Biochemist: An aspartate on a helix of bovine active breakpoint cluster region-related protein (ABR) sits cradled by a heavy-chain loop of our starting antibody Fv.

The target sequence is VKISVVTKRERSKVPYIVRQCVEEVEKRGIEEVGIYRISGVATDIQALKAVFDANNKDILLMLSDMDINAIAGTLKLYFRELPEPLLTDRLYPAFMEGIALSDPAAKENCMMHLLRSLPDPNLITFLFLLEHLKRVAEKEPVNKMSLHNLATVFGPTLLRPSEVESKAHLTSAADIWSHDVMAQVQVLLYYLQHPPISF

The starting Fv is VH: EVQLVQSGGGLVKPGGSLRLSCAASGFTFSDYYMNWVRQAPGKGLEWVSYISYSGDYTDYADSVKGRFTISRDNAKNSLYLQMNSLRAEDTAVYYCARELVLSGYYDAFDIWGQGTMVTVSS VL: DIQMTQSPSSVSASIGDRVTITCRASQSISSWLAWYQQKPGKAPKLLIYAASSLQSGVPSRFSGSGSGTYFTLTISSLQAEDFAVYFCQQYYSTPYTFGGGTKVDIK

Folding the sequences together gives this model.
């Protein structure tokens, strides 16, 4: 289900699953070594996702008891399974062209314009996630997660080519060496290093 | 200086219409969701509506849904509330408010306009 | 809709007193709660967001706490300028809703 449909249905600006997973990671995962990099148990991740999809009353209890790496994994799974990637497939070619620009001023203008071209629910959800990832990276001395590590985890998840090409690449270990994967990482890294809106 | 300056209030008879304006300055208006909040004389605060960055996404309190329309013109740094089919219970001071959405996890209303009085009486 | 129940409705206190105002939500709102101060004839002013985060420019004598359904605003040492009405507000989901307000009188 598209993010715009979810946020309208929930009467919220950011999907409930995103808000709850991020909040739990903030509470007890911010100092976890390898958070977002370490895989949680796959069955726990699927179970938690199913509980969120069913809007079960037990979500909060399940979150409190669940391994934090499974909660982080549930967040990653949510973004991976979106029918449209968070940064949209329509803007994918433009993101790829923008990150390849050599002039720093032209690149910044292009990259900020691209964010403003997102549907509003996508943009606000991305900014919410981006701010969280920045806070995770601030704790790198403890959790060992740099901006680059986080961009490696989330870049290909949030920005991906058409379904045909992405499915062919995502099923093998060799997928991390595709010509697009490095650029996808660079896009997210760019925004982590150059926050689009300062608070 | 960051500010929201309001205009457009007044006295109107039941069933009438009125359009409130809110002019933004000192910040990049298109970076923020905007809200209307009202306060009946001697009463508490009631959220009325919000509008997204682009203006494409809106929501309303049930008490005004179908009668009020929030809009924005990002080129003019302006927020509007079109109020139709006004009722006596709509009598209130109306505030526009900027939403602190870009500061992280949680948002609240960090900048408020000065308020505009709307009086609906026969 | 999420109801916000605020208490007390009013309090009279002396300068230097500790004042505590409470707010209860009809369902969990996590930490998505703000506190506002409103002086007569003025717009509300944001004091606390995210239940406990102090807004820039707000004196440190103001603090917030709570999560889930129960929240407090504390003024550690009341000053003359703190005479006002205080409101809590949830912004977890629309309609965003406010508490009924607490009037703080200095006396």
């Amino acid at each position: 289900v598209k993010i715009s449909v979810v946020t309208k249905r929930e009467r919220s600006k950011v999907p409930y699953i995103v808000r709850q997973c991020v909040e739990e990671v903030e509470k007890r995962g911010i100092e976890e070594v390898g958070i977002y990099r370490i895989s949680g148990v796959a069955t726990d991740i699927q179970a938690l996702k199913a509980v969120f999809d069913a809007n079960n009353k037990d979500i909060l209890l399940m979150l409190s008891d669940m391994d934090i790496n499974a909660i982080a994994g549930t967040l990653k799974l949510y973004f991976r399974e979106l029918p449209e990637p968070l940064l949209t497939d329509r803007l994918y070619p433009a993101f790829m062209e923008g990150i390849a620009l050599s002039d720093p001023a032209a690149k910044e203008n292009c990259m900020m314009h691209l964010l403003r071209s997102l549907p509003d629910p996508n943009l606000i959800t991305f900014l919410f996630l981006l701010e969280h990832l920045k806070r995770v990276a601030e704790k790198e001395p403890v959790n060992k997660m740099s901006l680059h590590n986080l961009a490696t985890v989330f870049g290909p998840t949030l920005l991906r080519p058409s379904e045909v090409e992405s499915k062919a690449h995502l099923t093998s270990a060799a997928d991390i060496w595709s010509h697009d994967v490095m650029a996808q990482v660079q896009v997210l890294l760019y925004y982590l290093q150059h926050p689009p809106i300062s608070f | 200086e960051v500010q929201l300056v309001q205009s457009g209030g007044g006295l109107v008879k039941p069933g009438g219409s009125l359009r409130l304006s809110c002019a933004a300055s000192g910040f990049t208006f298109s970076d923020y969701y905007m809200n209307w909040v009202r306060q009946a004389p001697g009463k508490g605060l009631e959220w009325v509506s919000y509008i997204s960055y682009s203006g494409d996404y809106t929501d309303y309190a049930d008490s005004v849904k179908g009668r009020f329309t929030i809009s924005r013109d990002n080129a003019k740094n302006s927020l509007y509330l079109q109020m139709n089919s006004l009722r006596a219970e709509d009598t209130a001071v109306y505030y526009c408010a900027r939403e602190l959405v870009l500061s992280g996890y949680y948002d609240a209303f960090d900048i408020w306009g000065q308020g505009t009085m709307v009086t609906v009486s026969s | 809709d999420i109801q916000m129940t605020q208490s007390p409705s009013s309090v009279s206190a002396s300068i230097g007193d500790r004042v505590t105002i409470t707010c209860r939500a009809s369902q969990s709102i996590s930490s998505w709660l703000a506190w506002y101060q409103q002086k007569p004839g003025k717009a509300p002013k944001l004091l606390i967001y995210a239940a406990s985060s102090l807004q820039s420019g707000v004196p440190s004598r103001f603090s917030g706490s709570g999560s889930g359904t129960y929240f407090t605003l504390t003024i550690s040492s009341l000053q003359a300028e703190d005479f006002a009405v205080y409101f809590c507000q949830q912004y977890y989901s629309t309609p965003y809703t406010f508490g009924g307000g607490t009037k703080v009188d200095i006396k």

How should I read the variants?

Structural biologist: The structures and the changes in binding are all computed predictions, with no laboratory measurement behind them. HC and LC mark the antibody's heavy and light chains, and unlabelled residues, like that aspartate, Asp120, belong to the target. Numbering is sequential along each chain.

Biochemist: Variant 1 is HC Gly104Asn/LC Trp32Tyr/LC Ala34Asn. What does it replace?

Structural biologist: HC Gly104, in CDR-H3, grazes Phe128 and Glu131. In CDR-L1, LC Trp32 lies against Arg19 and Phe128, while LC Ala34 has no lasting contact. The predicted effect is positive, making this the running best. HC Asn104 hydrogen-bonds to Arg135, LC Tyr32 keeps the Arg19 packing, and LC Asn34 stays off the target. The new bond or the smaller ring may help, but their effects cannot be separated.

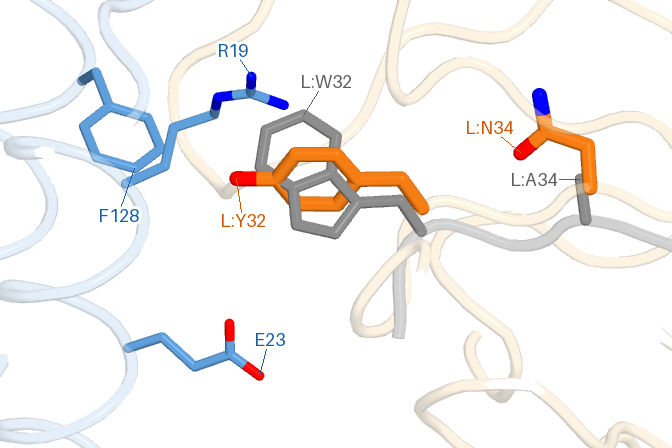
LC Trp32Tyr/LC Ala34Asn with Arg19, Glu23 and Phe128, showing old side chains in gray, new ones in orange and target residues in blue. The close-ups each come from a single predicted structure, whose polar contacts are dashed; a bond that most other predictions lack is treated as absent in the text.

Biochemist: What about variant 2, HC Asn104Gly/HC Tyr106Ser/LC Ser30Tyr?

Structural biologist: HC Asn104 bonds to Arg135 and LC Ser30 to Glu23, while HC Tyr106 has no stable partner. The predicted effect is probably negative, so variant 1 stays. LC Tyr30 rests against Gln20 and Glu23, but both hydrogen bonds go, and HC Tyr53 leaves Ile124. The added packing may not repay those losses.

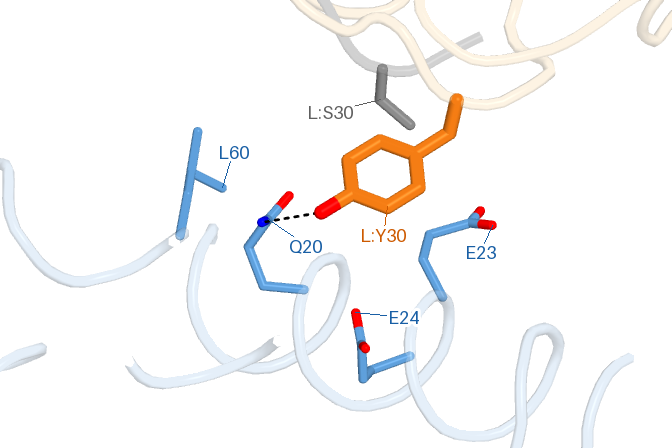
LC Ser30Tyr with Gln20, Glu23 and Glu24.

Biochemist: And variant 3, HC Asn104Gly/HC Asp107Gly?

Structural biologist: These CDR-H3 residues supply the Arg135 bond and a salt bridge to Lys13, respectively. The pair is predicted to improve binding and is carried forward. HC Gly104 brushes Leu127, Phe128 and Glu131, and HC Gly107 has no steady contact. However, HC Tyr50 and HC Tyr106 settle against Lys13, the latter also reaching Val14. A more flexible loop may permit that repacking.

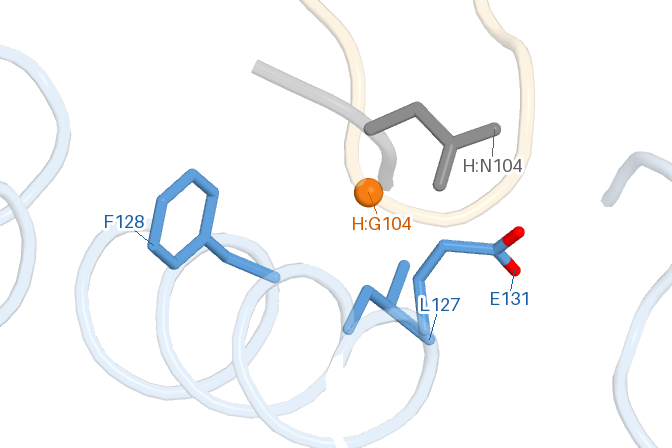
HC Asn104Gly with Leu127, Phe128 and Glu131, the old binder overlaid on the new pose.

Biochemist: How does variant 4, HC Leu102Arg/HC Gly107Asp, fare?

Structural biologist: Neither old residue engages the target consistently. The combination is predicted to be helpful and becomes the running best. HC Arg102 leans on Ile197 and HC Asp107 restores the Lys13 salt bridge. HC Tyr105 meets Phe128, while HC Tyr106 leaves Lys13 and Val14 to take over its neighbour's bond to Arg135. Both removing and restoring the aspartate accompany gains, so its value probably depends on the rest of the loop.

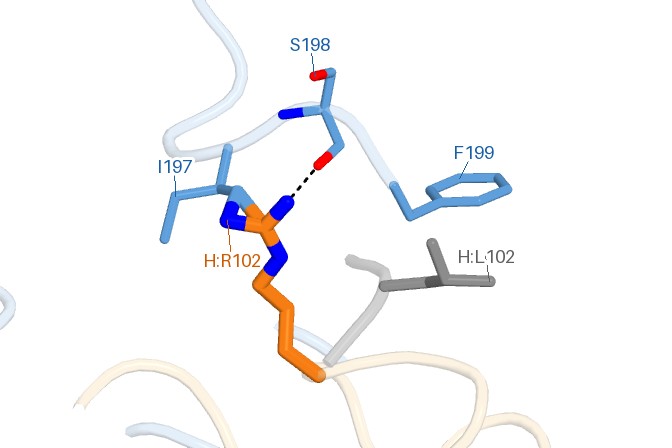
HC Leu102Arg with Ile197, Ser198 and Phe199.

Biochemist: Variant 5 is HC Ser54Arg/HC Asp56Ser. Where do these sit?

Structural biologist: In CDR-H2, where HC Ser54 hydrogen-bonds to Asp120 through backbone and side chain, and HC Asp56 just skims it. The pair is predicted to be harmful, with some doubt, and is not kept. HC Arg54 forms a salt bridge with Asp120 and bonds to the backbone of Arg116 and Leu118, while HC Ser56 bonds to Asp120. But HC Arg102 leaves Ile197 and approaches Arg116, where repulsion between positive charges may offset the gains.

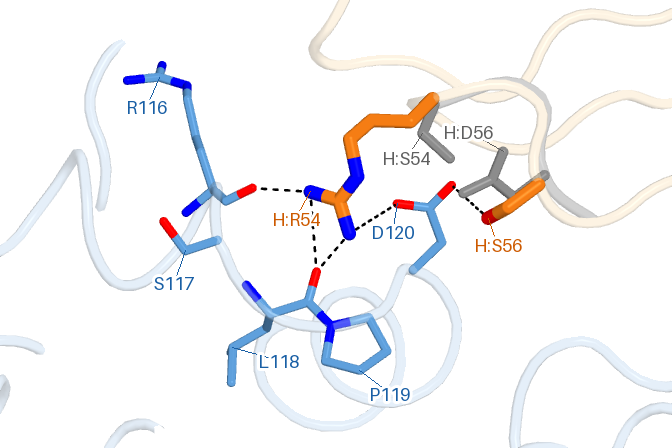
HC Ser54Arg/HC Asp56Ser with the target stretch from Arg116 to Asp120.

Biochemist: What happens in variant 6, HC Asp56Ser/HC Arg102Leu/LC Tyr91Ser?

Structural biologist: HC Arg102 rests on Ile197, while HC Asp56 lightly touches Asp120 and LC Tyr91, in CDR-L3, grazes Arg19. This set is predicted to impair binding, so variant 4 stands. HC Leu102 lies against Ser198, HC Ser56 gains no bond, and LC Ser91 loses contact. LC Tyr32 also comes off Arg19, suggesting that the removed ring may support that patch.

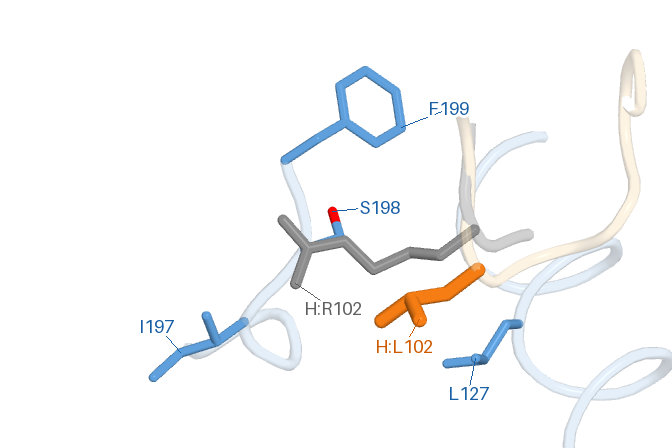
HC Arg102Leu with Leu127, Ile197, Ser198 and Phe199.

Biochemist: And variant 7, HC Arg102Leu/HC Tyr106Arg?

Structural biologist: The old arginine contacts Ile197, and the tyrosine bonds to Arg135. The predicted effect is negative, and neither mutation is kept. HC Arg106 makes a salt bridge to Glu131, but the antibody shifts, HC Leu102 hardly reaches Ile197, and CDR-H2 loses its Leu123 packing and a backbone bond to Asp120. The new ion pair may come at the expense of the wider fit.

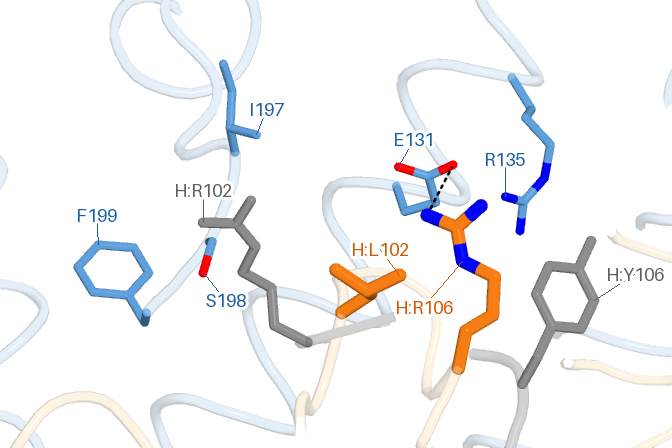
HC Arg102Leu/HC Tyr106Arg with Glu131, Arg135 and Ile197.

Biochemist: Variant 8 is HC Tyr33Val/LC Ser30Glu/LC Ser31His/LC Ser93Met/LC Tyr96Gln. What do those positions touch?

Structural biologist: HC Tyr33, in CDR-H1, sits against Lys13 and Ile124, and LC Ser30 bonds to Glu23. LC Ser31, LC Ser93 and LC Tyr96 brush Glu23, Tyr16 and Lys13, respectively. The variant is predicted to be very harmful and is dropped. No reliable pose emerges, so contacts cannot explain it. Lost aromatic packing or an acid beside Glu23 are only guesses.

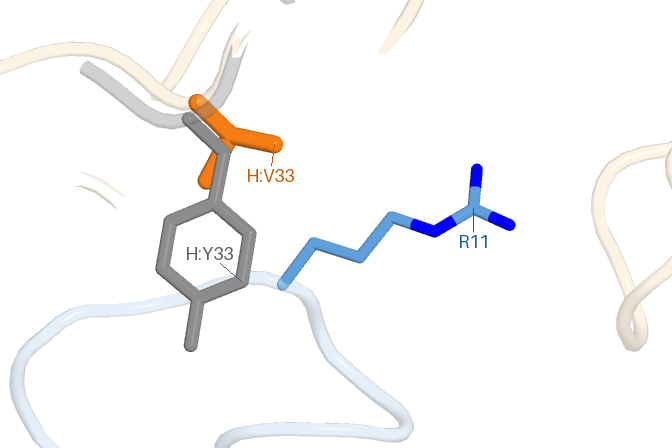
HC Tyr33Val with Arg11, the old binder overlaid on the new pose.

Biochemist: What about variant 9, HC Asp31Ser/HC Ser54Arg/HC Asp56Ser/HC Arg102Pro/LC Thr94Tyr?

Structural biologist: HC Asp31 grazes Arg116 and Ile197, HC Ser54 bonds to Asp120, and HC Asp56 skims it. HC Arg102 rests on Ile197, and LC Thr94 bonds to the Arg11 backbone. Together the mutations are predicted to improve binding, giving a new running best.

HC Ser31 bonds to the backbone of Phe199 and, with HC Pro102 and HC Tyr53, closes around that residue. HC Arg54 and HC Ser56 repeat their bonds from variant 5, while LC Tyr94 only brushes Arg11 and Lys13. Burying the hydrophobic phenylalanine may help, and the CDR-H2 pair may pay off once HC Arg102 is gone, but no mutation earns sole credit.

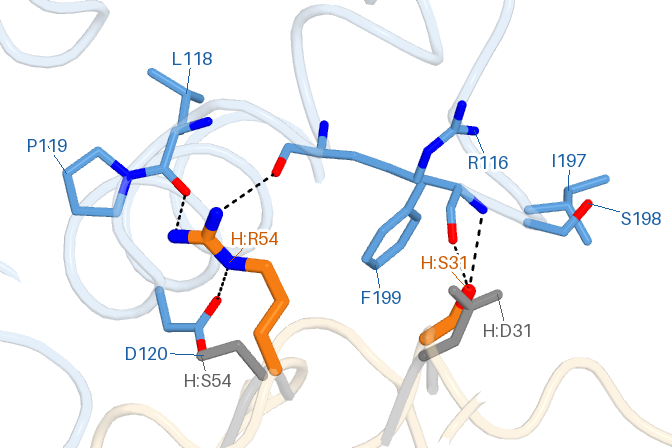
HC Ser54Arg/HC Asp31Ser with Arg116, Leu118, Asp120 and Phe199.

Biochemist: How does variant 10, HC Val101Thr/HC Asp107Glu/LC Tyr94Thr, compare?

Structural biologist: HC Val101 has no firm contact, HC Asp107 pairs with Lys13, and LC Tyr94 brushes Arg11 and Lys13. The change is predicted to be harmless but no real gain, so variant 9 stays. HC Thr101 remains unengaged, and HC Glu107 touches Lys13 without the salt bridge. New hydrogen bonds from LC Thr94 to Arg11 and LC Tyr96 to Lys13 may compensate.

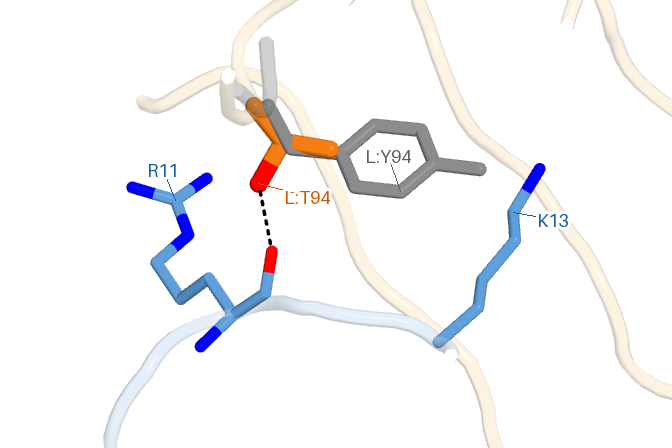
LC Tyr94Thr with Arg11 and Lys13.

Biochemist: And variant 11, HC Ser30Asp/HC Asp107Glu/LC Tyr94Thr?

Structural biologist: HC Ser30 bonds to the Phe199 backbone, and the others start as before. Here the predicted effect is strongly negative, and the variant is set aside. HC Asp30 merely grazes Arg116, HC Tyr53 leaves Phe199, and CDR-H3 loses contacts with Leu127 and Glu26. Since variant 10 tolerates the other mutations, suspicion falls on the aspartate, which cannot donate a hydrogen bond as serine's hydroxyl does.

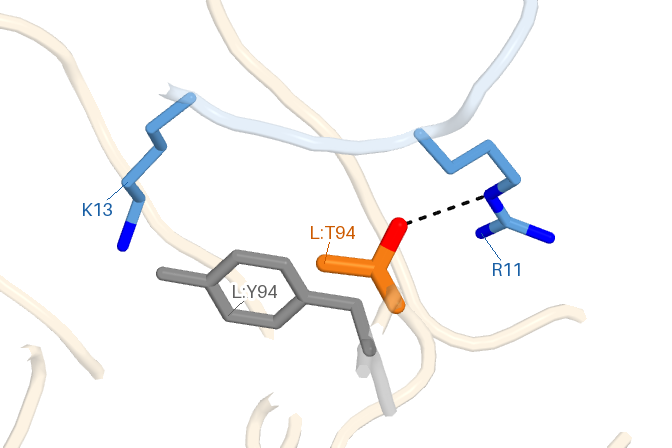
LC Tyr94Thr in variant 11, with Arg11 and Lys13.

Biochemist: What does variant 12, HC Val101Ile/LC Tyr94Thr, do?

Structural biologist: The valine again has no steady partner, and the tyrosine skims Arg11 and Lys13. This pair is predicted to impair binding and is not adopted. HC Ile101 presses against Glu131 and LC Thr94 bonds to Arg11, while the bonds from HC Arg54 to Arg116 and LC Tyr32 to Glu23 disappear. A larger hydrophobic group may suit the charged Glu131 poorly.

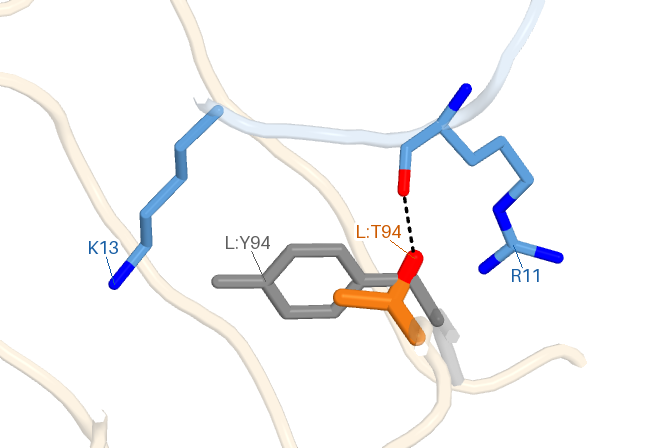
LC Tyr94Thr in variant 12, with Arg11 and Lys13.

Biochemist: Variant 13 is HC Tyr105Trp/HC Asp107Glu/LC Tyr94Thr. What surrounds HC Tyr105?

Structural biologist: It nestles among Val22, Phe128, Glu131, His132 and Arg135 and hydrogen-bonds to Glu26. The other positions face Lys13 and Arg11 as before. The set is predicted to be very harmful, leaving the running best unchanged. Of that pocket, HC Trp105 retains only Phe128, while HC Pro102 leaves Phe199 and HC Ser103 leaves Leu127. Given variant 10, tryptophan is the likely cause, being bulkier and lacking the hydroxyl.

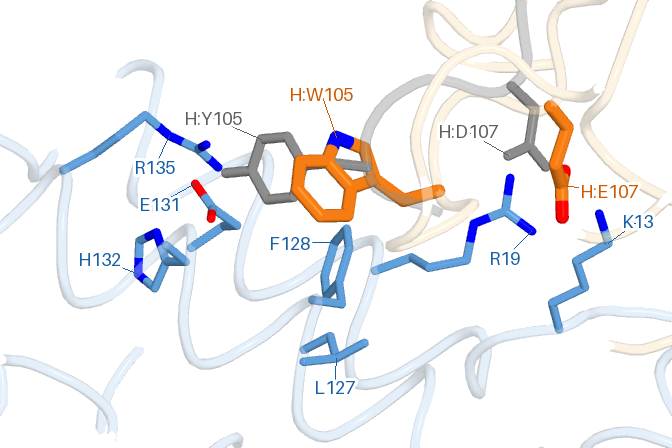
HC Tyr105Trp/HC Asp107Glu with Lys13, Phe128, Glu131, His132 and Arg135.

Biochemist: And variant 14, LC Tyr32Lys?

Structural biologist: The tyrosine lies against Arg19 and Glu23, bonding to the latter. The predicted effect is about neutral, and tyrosine is retained. LC Lys32 scarcely reaches Glu23 and LC Tyr92 loses its backbone bond to Arg19, while HC Arg54 gains packing against Arg116. The ring therefore seems dispensable here.

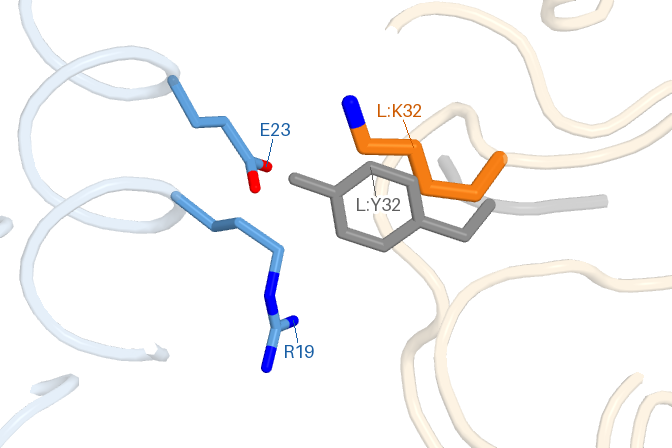
LC Tyr32Lys with Arg19 and Glu23.

Biochemist: Which design comes out best overall?

Structural biologist: Variant 9, which has a confidently modelled interface and is predicted to improve binding greatly over the start. Its net mutations are HC Asp31Ser/HC Ser54Arg/HC Asp56Ser/HC Leu102Pro/LC Trp32Tyr/LC Ala34Asn/LC Thr94Tyr.

Its sequence is VH: EVQLVQSGGGLVKPGGSLRLSCAASGFTFSSYYMNWVRQAPGKGLEWVSYISYRGSYTDYADSVKGRFTISRDNAKNSLYLQMNSLRAEDTAVYYCARELVPSGYYDAFDIWGQGTMVTVSS VL: DIQMTQSPSSVSASIGDRVTITCRASQSISSYLNWYQQKPGKAPKLLIYAASSLQSGVPSRFSGSGSGTYFTLTISSLQAEDFAVYFCQQYYSYPYTFGGGTKVDIK

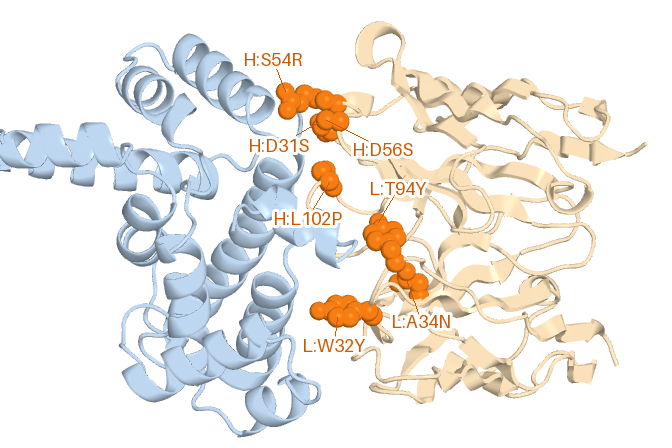
The whole final complex, with the target pale blue, the binder pale orange and side chains that differ from the start as orange spheres.

Biochemist: So what does this target want from a binder?

Structural biologist: The predictions favor hydrogen-bond donors and a positive charge around Asp120, from HC Ser52, HC Arg54 and HC Ser56. At Phe199 they favor the small hydroxyls of HC Ser30 and HC Ser31, backed by the rings of HC Tyr53 and HC Pro102. HC Tyr105 fills the pocket by Phe128 and Glu26, and HC Tyr33 covers Lys13 and Ile124. Acids meet the basic loop, HC Asp59 at Arg11 and HC Glu99 and HC Asp107 at Lys13, although HC Asp107 appears replaceable, as do LC Tyr32 and LC Tyr94.

They argue against aspartate at HC position 30, tryptophan at HC 105 and, more tentatively, isoleucine at HC 101 or arginines at both HC 54 and HC 102. Each of those warnings is inferred from mutations made in combination.